Substitutions in a minibinder against a ChsH2 C-terminal OB-fold domain-containing protein

The target, a ChsH2 C-terminal OB-fold domain-containing protein from Actinomycetes (possibly a single domain of it): MSFLEPEPTPATAPFWEGVREGVLRLQRGRTTGRCFFYPRPHSPFDPDEEVEWFDASGRATLVSYIINHRPLPDVDVLSPIIALVRLEEGPTLMTNIVDVEPDPAHLALDMPLQVVFRAAGDAVLPVFTPAFTPTTSGASAGEVRA

The starting design, a 68-residue minibinder: MASEALEARRRFLREIERAGDREEARRFLREFFEVLRSAGFEVHRFVVAWRDEDGTEFRVSVDDLDDR

Structure prediction before any mutation:
Amino acid sequence: MSFLEPEPTPATAPFWEGVREGVLRLQRGRTTGRCFFYPRPHSPFDPDEEVEWFDASGRATLVSYIINHRPLPDVDVLSPIIALVRLEEGPTLMTNIVDVEPDPAHLALDMPLQVVFRAAGDAVLPVFTPAFTPTTSGASAGEVRA
Amino acid sequence: MASEALEARRRFLREIERAGDREEARRFLREFFEVLRSAGFEVHRFVVAWRDEDGTEFRVSVDDLDDR
Repeated sequence: MSFLEPEPTPATAPFWEGVREGVLRLQRGRTTGRCFFYPRPHSPFDPDEEVEWFDASGRATLVSYIINHRPLPDVDVLSPIIALVRLEEGPTLMTNIVDVEPDPAHLALDMPLQVVFRAAGDAVLPVFTPAFTPTTSGASAGEVRA
Repeated sequence: MASEALEARRRFLREIERAGDREEARRFLREFFEVLRSAGFEVHRFVVAWRDEDGTEFRVSVDDLDDR
């Protein structure tokens, strides 16, 4: 069970609606555009700034990680790789890294990551998978050939 | 118990990037392991990797922390 996700309240509902839609919906200051993670009524950067919800890119880089070869009960449900990731939009968050062998030989600090949404018991949680740039889908989308 | 372990892991990951050298990082890791052990978890074969504020990359494993 992830410990980092917001409690499901009316104030955090847009985040969970995003999860159901397959997007990472976060808040930012309406004036500065400064993004933050945990939903709150005021920006932590400027308490007078109005906040708005937006759909984040889902792109991140690997800041730090722990590989636990003996998974902890109720903590390592999705992956033995627990990581701190930095979103393209600025905030860092703690999450799982999935779709990669839990071995330092397959991880590199600063490696690109992309959010994916995976089932964890009765919930769906945002976790991160390796993203390689350029990707075939990205190249195809930006490339026009007859 | 699981709650204590999760909180210890969160704290450790947030703090390890402030370690100024490898010895300080090992001290933080030992403290983290002591919390896990006191909560009843076996502590085997952990690998931790991070980059400090100067950009220096560190990687530490439990085998590297076992007394030499």

The site centres on the target strand from V63 to N68, with nonpolar I82, L84 and M94 nearby, H69 and R70 in the following loop, and L109 and D110 at the other end. In the starting design, the binder's first strand pairs with target Y65 and I67 through backbone hydrogen bonds, while side chains from that strand and both helices gather around target I66. All structures and binding effects described here are computed predictions, not experimental measurements. Each design is made from the running best, initially the starting design, and compared with it.

R51A, in the binder's first strand, gives a predicted loss. The arginine lies against target L109 and forms a salt bridge with target D110, whereas the alanine variant cannot be placed on the target reliably. Alanine probably lacks both the reach and the charge for this spot.

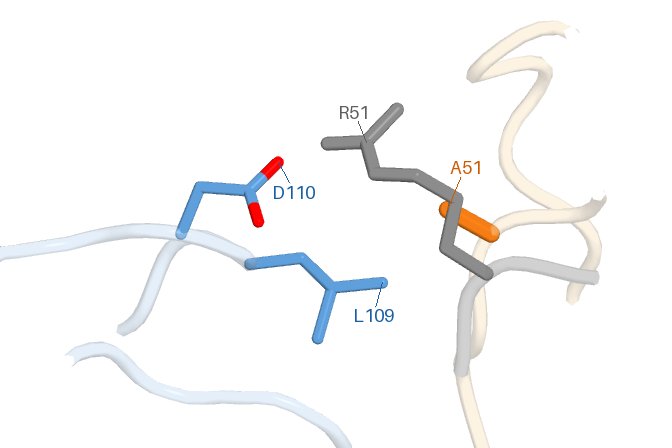
R51A near target L109 and D110, with the variant laid onto the earlier pose, the old side chain gray, the new one orange and target residues blue. Only one of the repeated predictions is pictured each time, with dashes for its possible hydrogen bonds; the discussion ignores those that don't recur across predictions.

With F32W, in the second helix, predicted binding is weaker. The phenylalanine rests on target I66, but with tryptophan the model finds no dependable arrangement of the complex. The larger ring may not fit among the side chains surrounding that isoleucine.

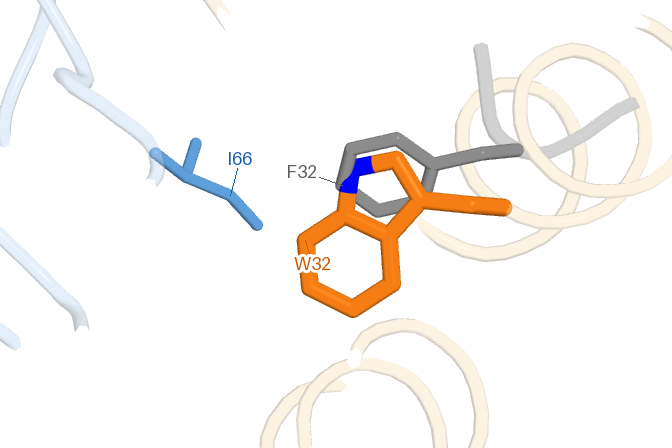
F32W beside target I66.

E42R, in the loop before the first strand, leaves predicted binding about the same and is not kept. A salt bridge with target R70 gives way to two neighbouring positive charges, and binder R10 loses contact with target F3. Tolerance of a charge reversal suggests that this bridge contributes little.

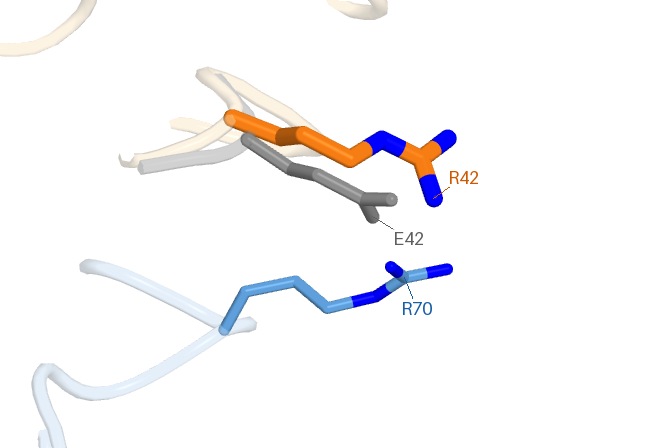
E42R beside target R70.

R51L is expected to hurt. Leucine could in principle replace the arginine's nonpolar contact with target L109, but it cannot pair with target D110, and the binder's placement becomes uncertain. Taken with R51A, this suggests that the position needs a long, positively charged side chain.

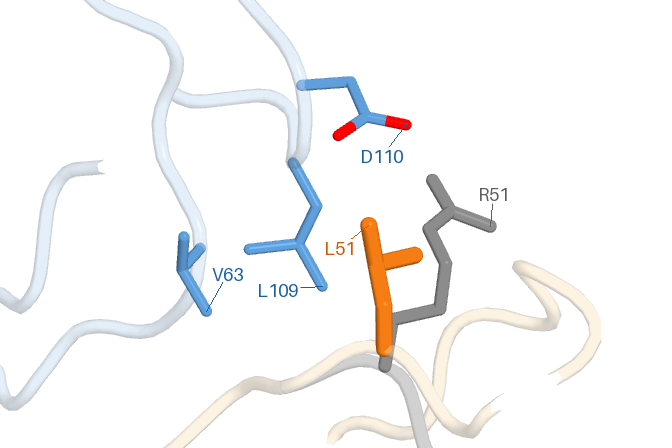
R51L with target V63, L109 and D110.

V47T, in the first strand, brings a large predicted gain and becomes the running best. Threonine keeps valine's backbone pairing with target I67 and its contact with target P104, and now also touches and hydrogen-bonds to target H69. Elsewhere, binder R14 reaches target M94 and binder R10 leaves target F3. The likely benefit is a hydroxyl for the histidine on a side chain that retains valine's strand-favoring branched shape.

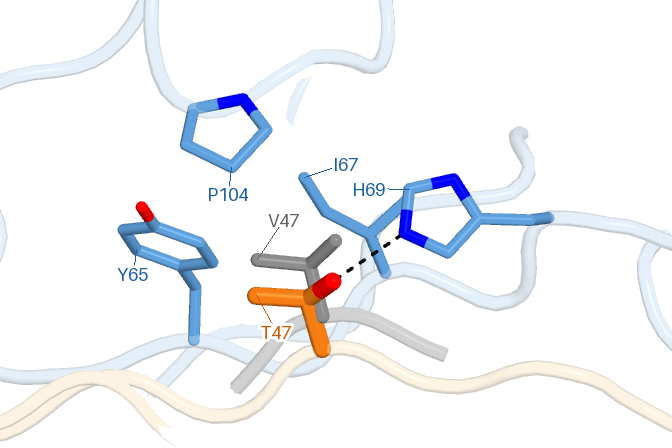
V47T among target Y65, I67, H69 and P104.

The predicted effect of F46G, in the same strand, is strongly negative. The phenylalanine covers target I66 and N68, while glycine only grazes target I67 and H69. Binder F12 picks up contact with target I66, but binder R9 loses it. Removing the ring probably leaves a gap, and glycine may also loosen the strand.

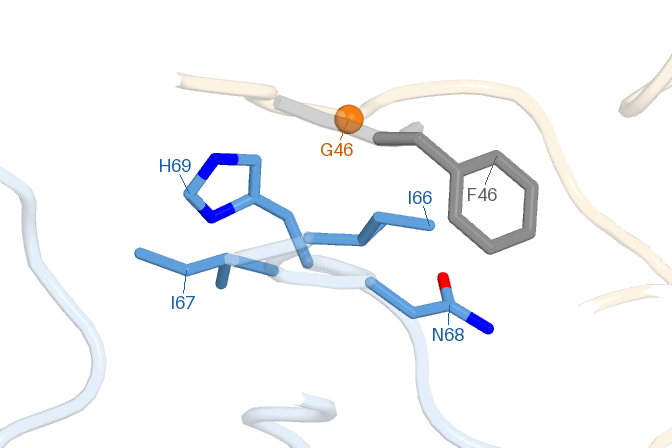
F46G along target I66, I67, N68 and H69.

R9V and R10K together, in the first helix, make predicted binding much weaker. Binder R9 touches target I66 and I82 and forms a salt bridge with target D76; valine retains only the I82 contact. Lysine at position 10 stays on target M94 but lacks the arginine's bridge to target E5. Lost charge pairing may matter, though the two substitutions cannot be judged separately.

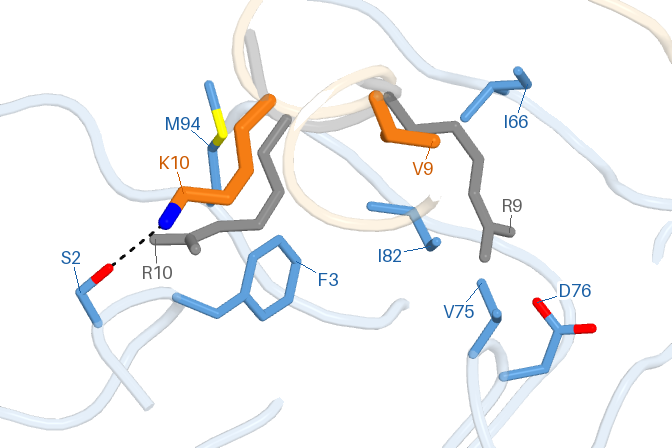
R9V and R10K with target residues including I66, D76, I82 and M94.

R45G, just before the first strand, produces a predicted loss. The backbone hydrogen bond with target H69 survives, but the packing against that histidine disappears, as does the bridge from binder R10 to target E5. A side chain here plausibly helps to cover the histidine and steady the loop.

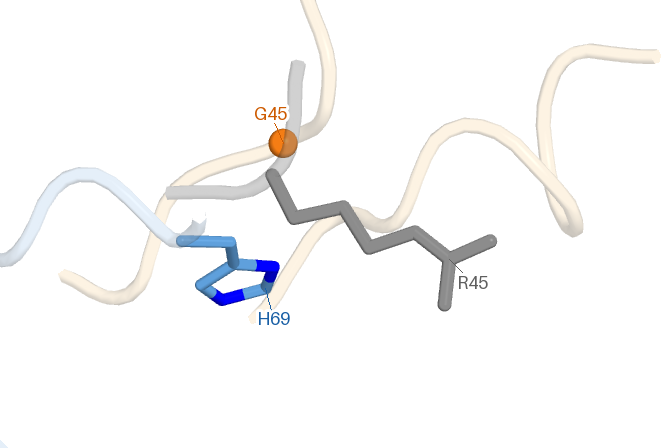
R45G beside target H69.

For E17Q, in the first helix, the predicted effect is negative. Glutamine still touches target L84 but gives up the salt bridge that glutamate makes with target R86 in the running best, and binder R14 comes off target M94. Since the two side chains are similar in size, charge is the likely difference.

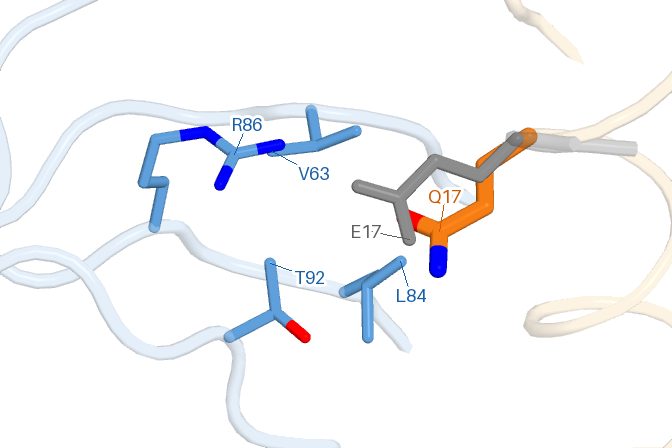
E17Q with target V63, L84, R86 and T92.

Combining R9E with F32D is expected to hurt greatly. Glutamate at position 9 keeps the contacts with target I66 and I82 and adds a hydrogen bond to target N68, but the bridge to target D76 is gone. Aspartate at position 32 loses the phenylalanine's hold on target I66. Either acid could be responsible, as one replaces the partner of a negative charge and the other puts charge into a nonpolar cluster.

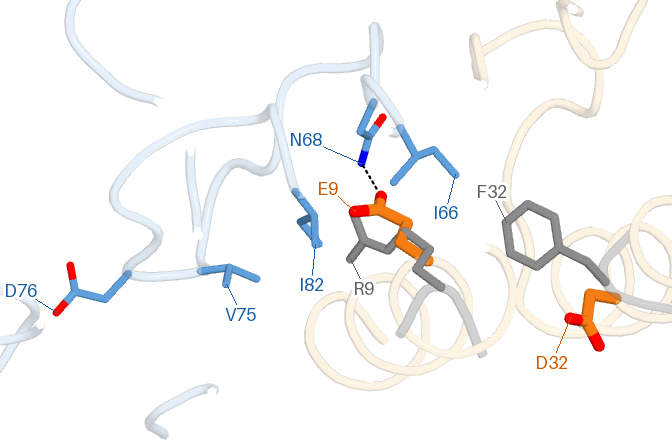
R9E and F32D with target I66, N68, V75, D76 and I82.

With R9Y and the loop substitution H44Y, predicted binding is stronger, and both join V47T in the running best. The binder shifts on the target. Its Y9 gives up the arginine's bridge to target D76, lies against target S64, I66, A83, L84 and M94, and hydrogen-bonds to the S64 side chain and the backbone of S64 and Y65. Binder S3 now meets target Y38, and binder A5 and L6 meet target M94. At position 44, histidine's hydrogen bond to the target R70 backbone and its contact with target L72 go unreplaced. Tyrosine seems suited to a nonpolar patch with polar groups at its edge, but neither substitution is tested alone, so the gain belongs to the pair.

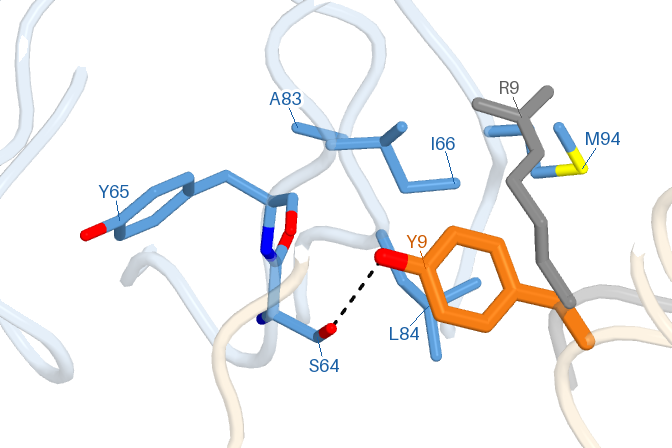
R9Y among target S64, Y65, I66, A83, L84 and M94, with the old binder laid onto the new pose.

A49V, in the first strand, weakens predicted binding. Valine preserves alanine's backbone hydrogen bonds with target S64 and Y65 and adds a contact with target L109. However, binder S3 leaves target Y38, and binder R10 loses a hydrogen bond to the target T92 backbone. Extra bulk on the strand may disturb the seating of the helix.

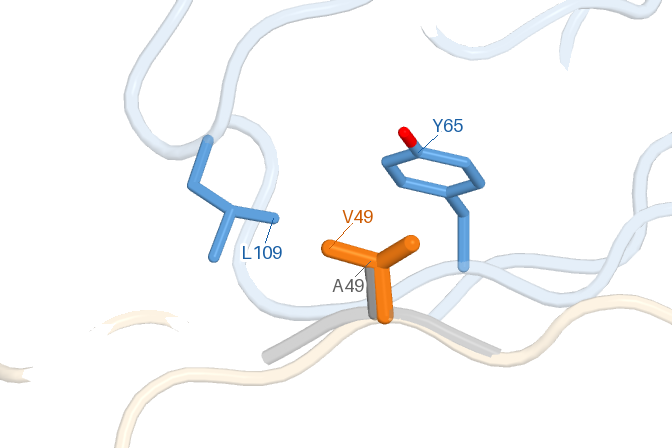
A49V beside target Y65 and L109.

L13F with E17Q, both in the first helix, gives a large predicted loss. In the running best, binder L13 touches only target S64, and binder E17 has no lasting target contact. The new glutamine reaches target L84, while phenylalanine spreads over target S64 to I66, I82 to L84 and M94. The binder shifts, and its Y9 loses the hydrogen bond to the target S64 backbone. The new ring may compete for the tyrosine's patch, although E17Q could also contribute.

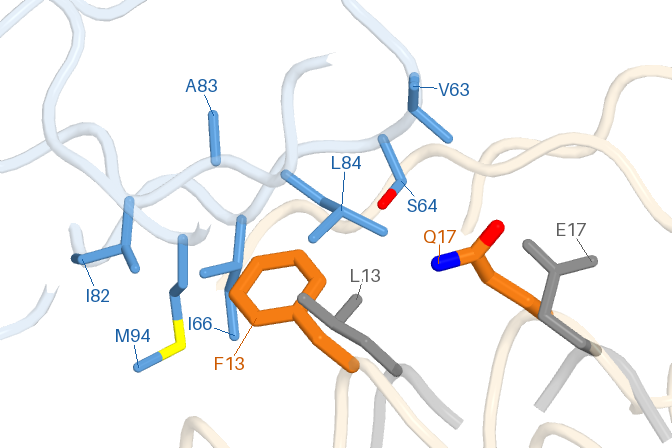
L13F and E17Q with target residues including S64, I66, L84 and M94, with the old binder laid onto the new pose.

Y9F paired with F33L, in the second helix, has a strongly negative predicted effect. Lacking the hydroxyl, binder F9 makes none of the tyrosine's hydrogen bonds and touches just target I66 and I82. Leucine at position 33 loses the ring's contact with target I66, and binder R10 no longer bonds to target T92. This fits an important role for the hydroxyl without isolating it.

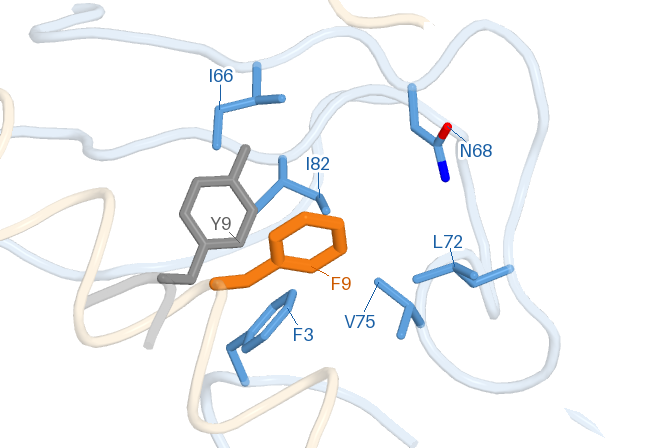
Y9F with target residues including I66, V75 and I82, with the old binder laid onto the new pose.

Predicted binding is far weaker with Y9N and F32Y. Asparagine only brushes target I66, V75 and I82, while tyrosine at position 32 keeps the phenylalanine's contact with target I66. The binder moves, and its A5 trades target M94 for V75. Asparagine is probably too short to replace the tyrosine, but a cost from F32Y cannot be excluded.

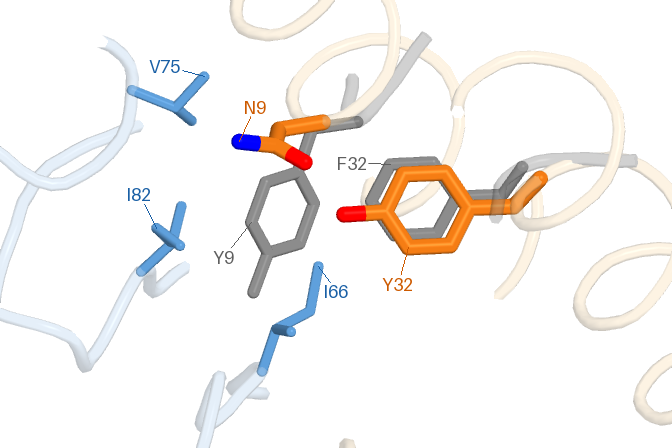
Y9N and F32Y near target I66, V75 and I82, with the old binder laid onto the new pose.

L13M is expected to hurt. Methionine extends beyond target S64 to Y65, I66 and M94, and the binder shifts so that its S3 leaves target Y38 and its A5 and L6 leave target M94. As with phenylalanine, more contact at position 13 appears to come at the expense of the start of the helix.

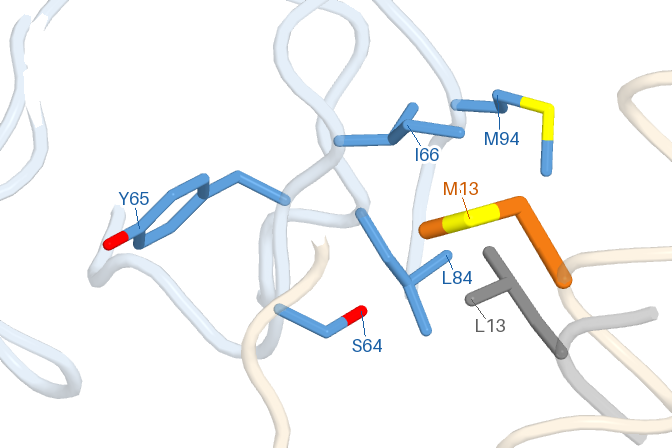
L13M with target S64, Y65, I66, L84 and M94, with the old binder laid onto the new pose.

W50F, in the first strand, causes a large predicted loss. Both rings make only glancing contact with target V63, S64 and L109, so their own contacts do not explain the result. The binder nevertheless shifts, and its Y9 loses the bond to the target S64 backbone. Tryptophan may support the binder's own fold.

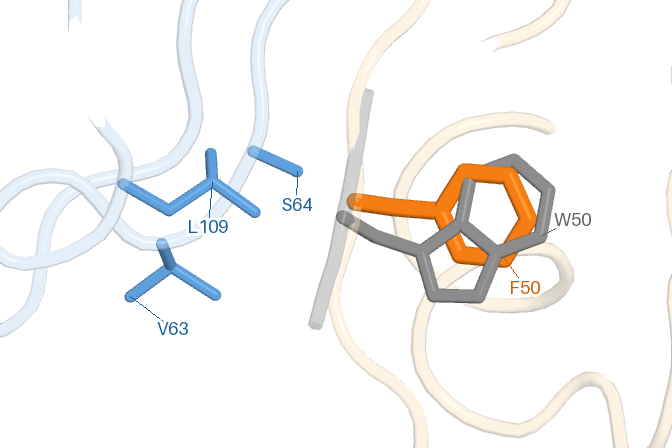
W50F near target V63, S64 and L109.

The best design overall carries R9Y, H44Y and V47T, with a confidently modelled interface and much stronger predicted binding than the start: MASEALEAYRRFLREIERAGDREEARRFLREFFEVLRSAGFEVYRFTVAWRDEDGTEFRVSVDDLDDR

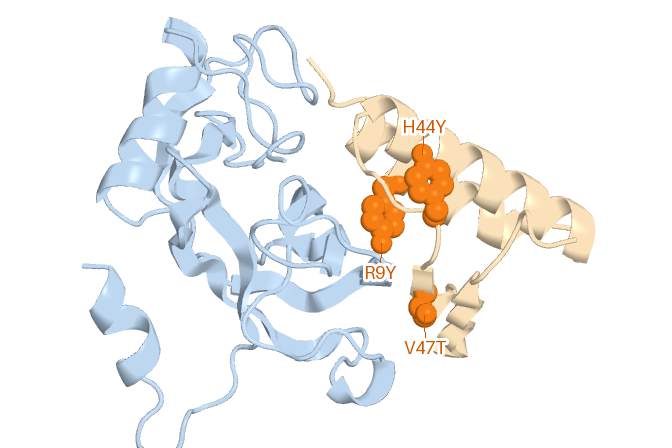
The whole final complex, with the target pale blue, the binder pale orange and side chains that differ from the start as orange spheres.

The predictions favor a binder that pairs its backbone with target Y65, I67 and H69 and surrounds target I66 with nonpolar side chains, including phenylalanines at binder positions 32, 33 and 46. Along the paired stretch, they favor threonine at 47 to hydrogen-bond with target H69, arginine over glycine at 45, a small alanine at 49, tryptophan at 50, and arginine at 51 for target L109 and D110. In the first helix they favor tyrosine at 9, seen only together with Y44, with its ring on the patch around target L84 and M94 and its hydroxyl toward target S64 and Y65.

They disfavor glycine in the pairing strand, short or purely nonpolar residues at binder position 51, tryptophan at 32, and side chains at 13 that reach into the tyrosine's patch. Charge appears to matter selectively: in the earlier pose, glutamate is preferred to glutamine at binder position 17, while a reversal at 42 makes little predicted difference.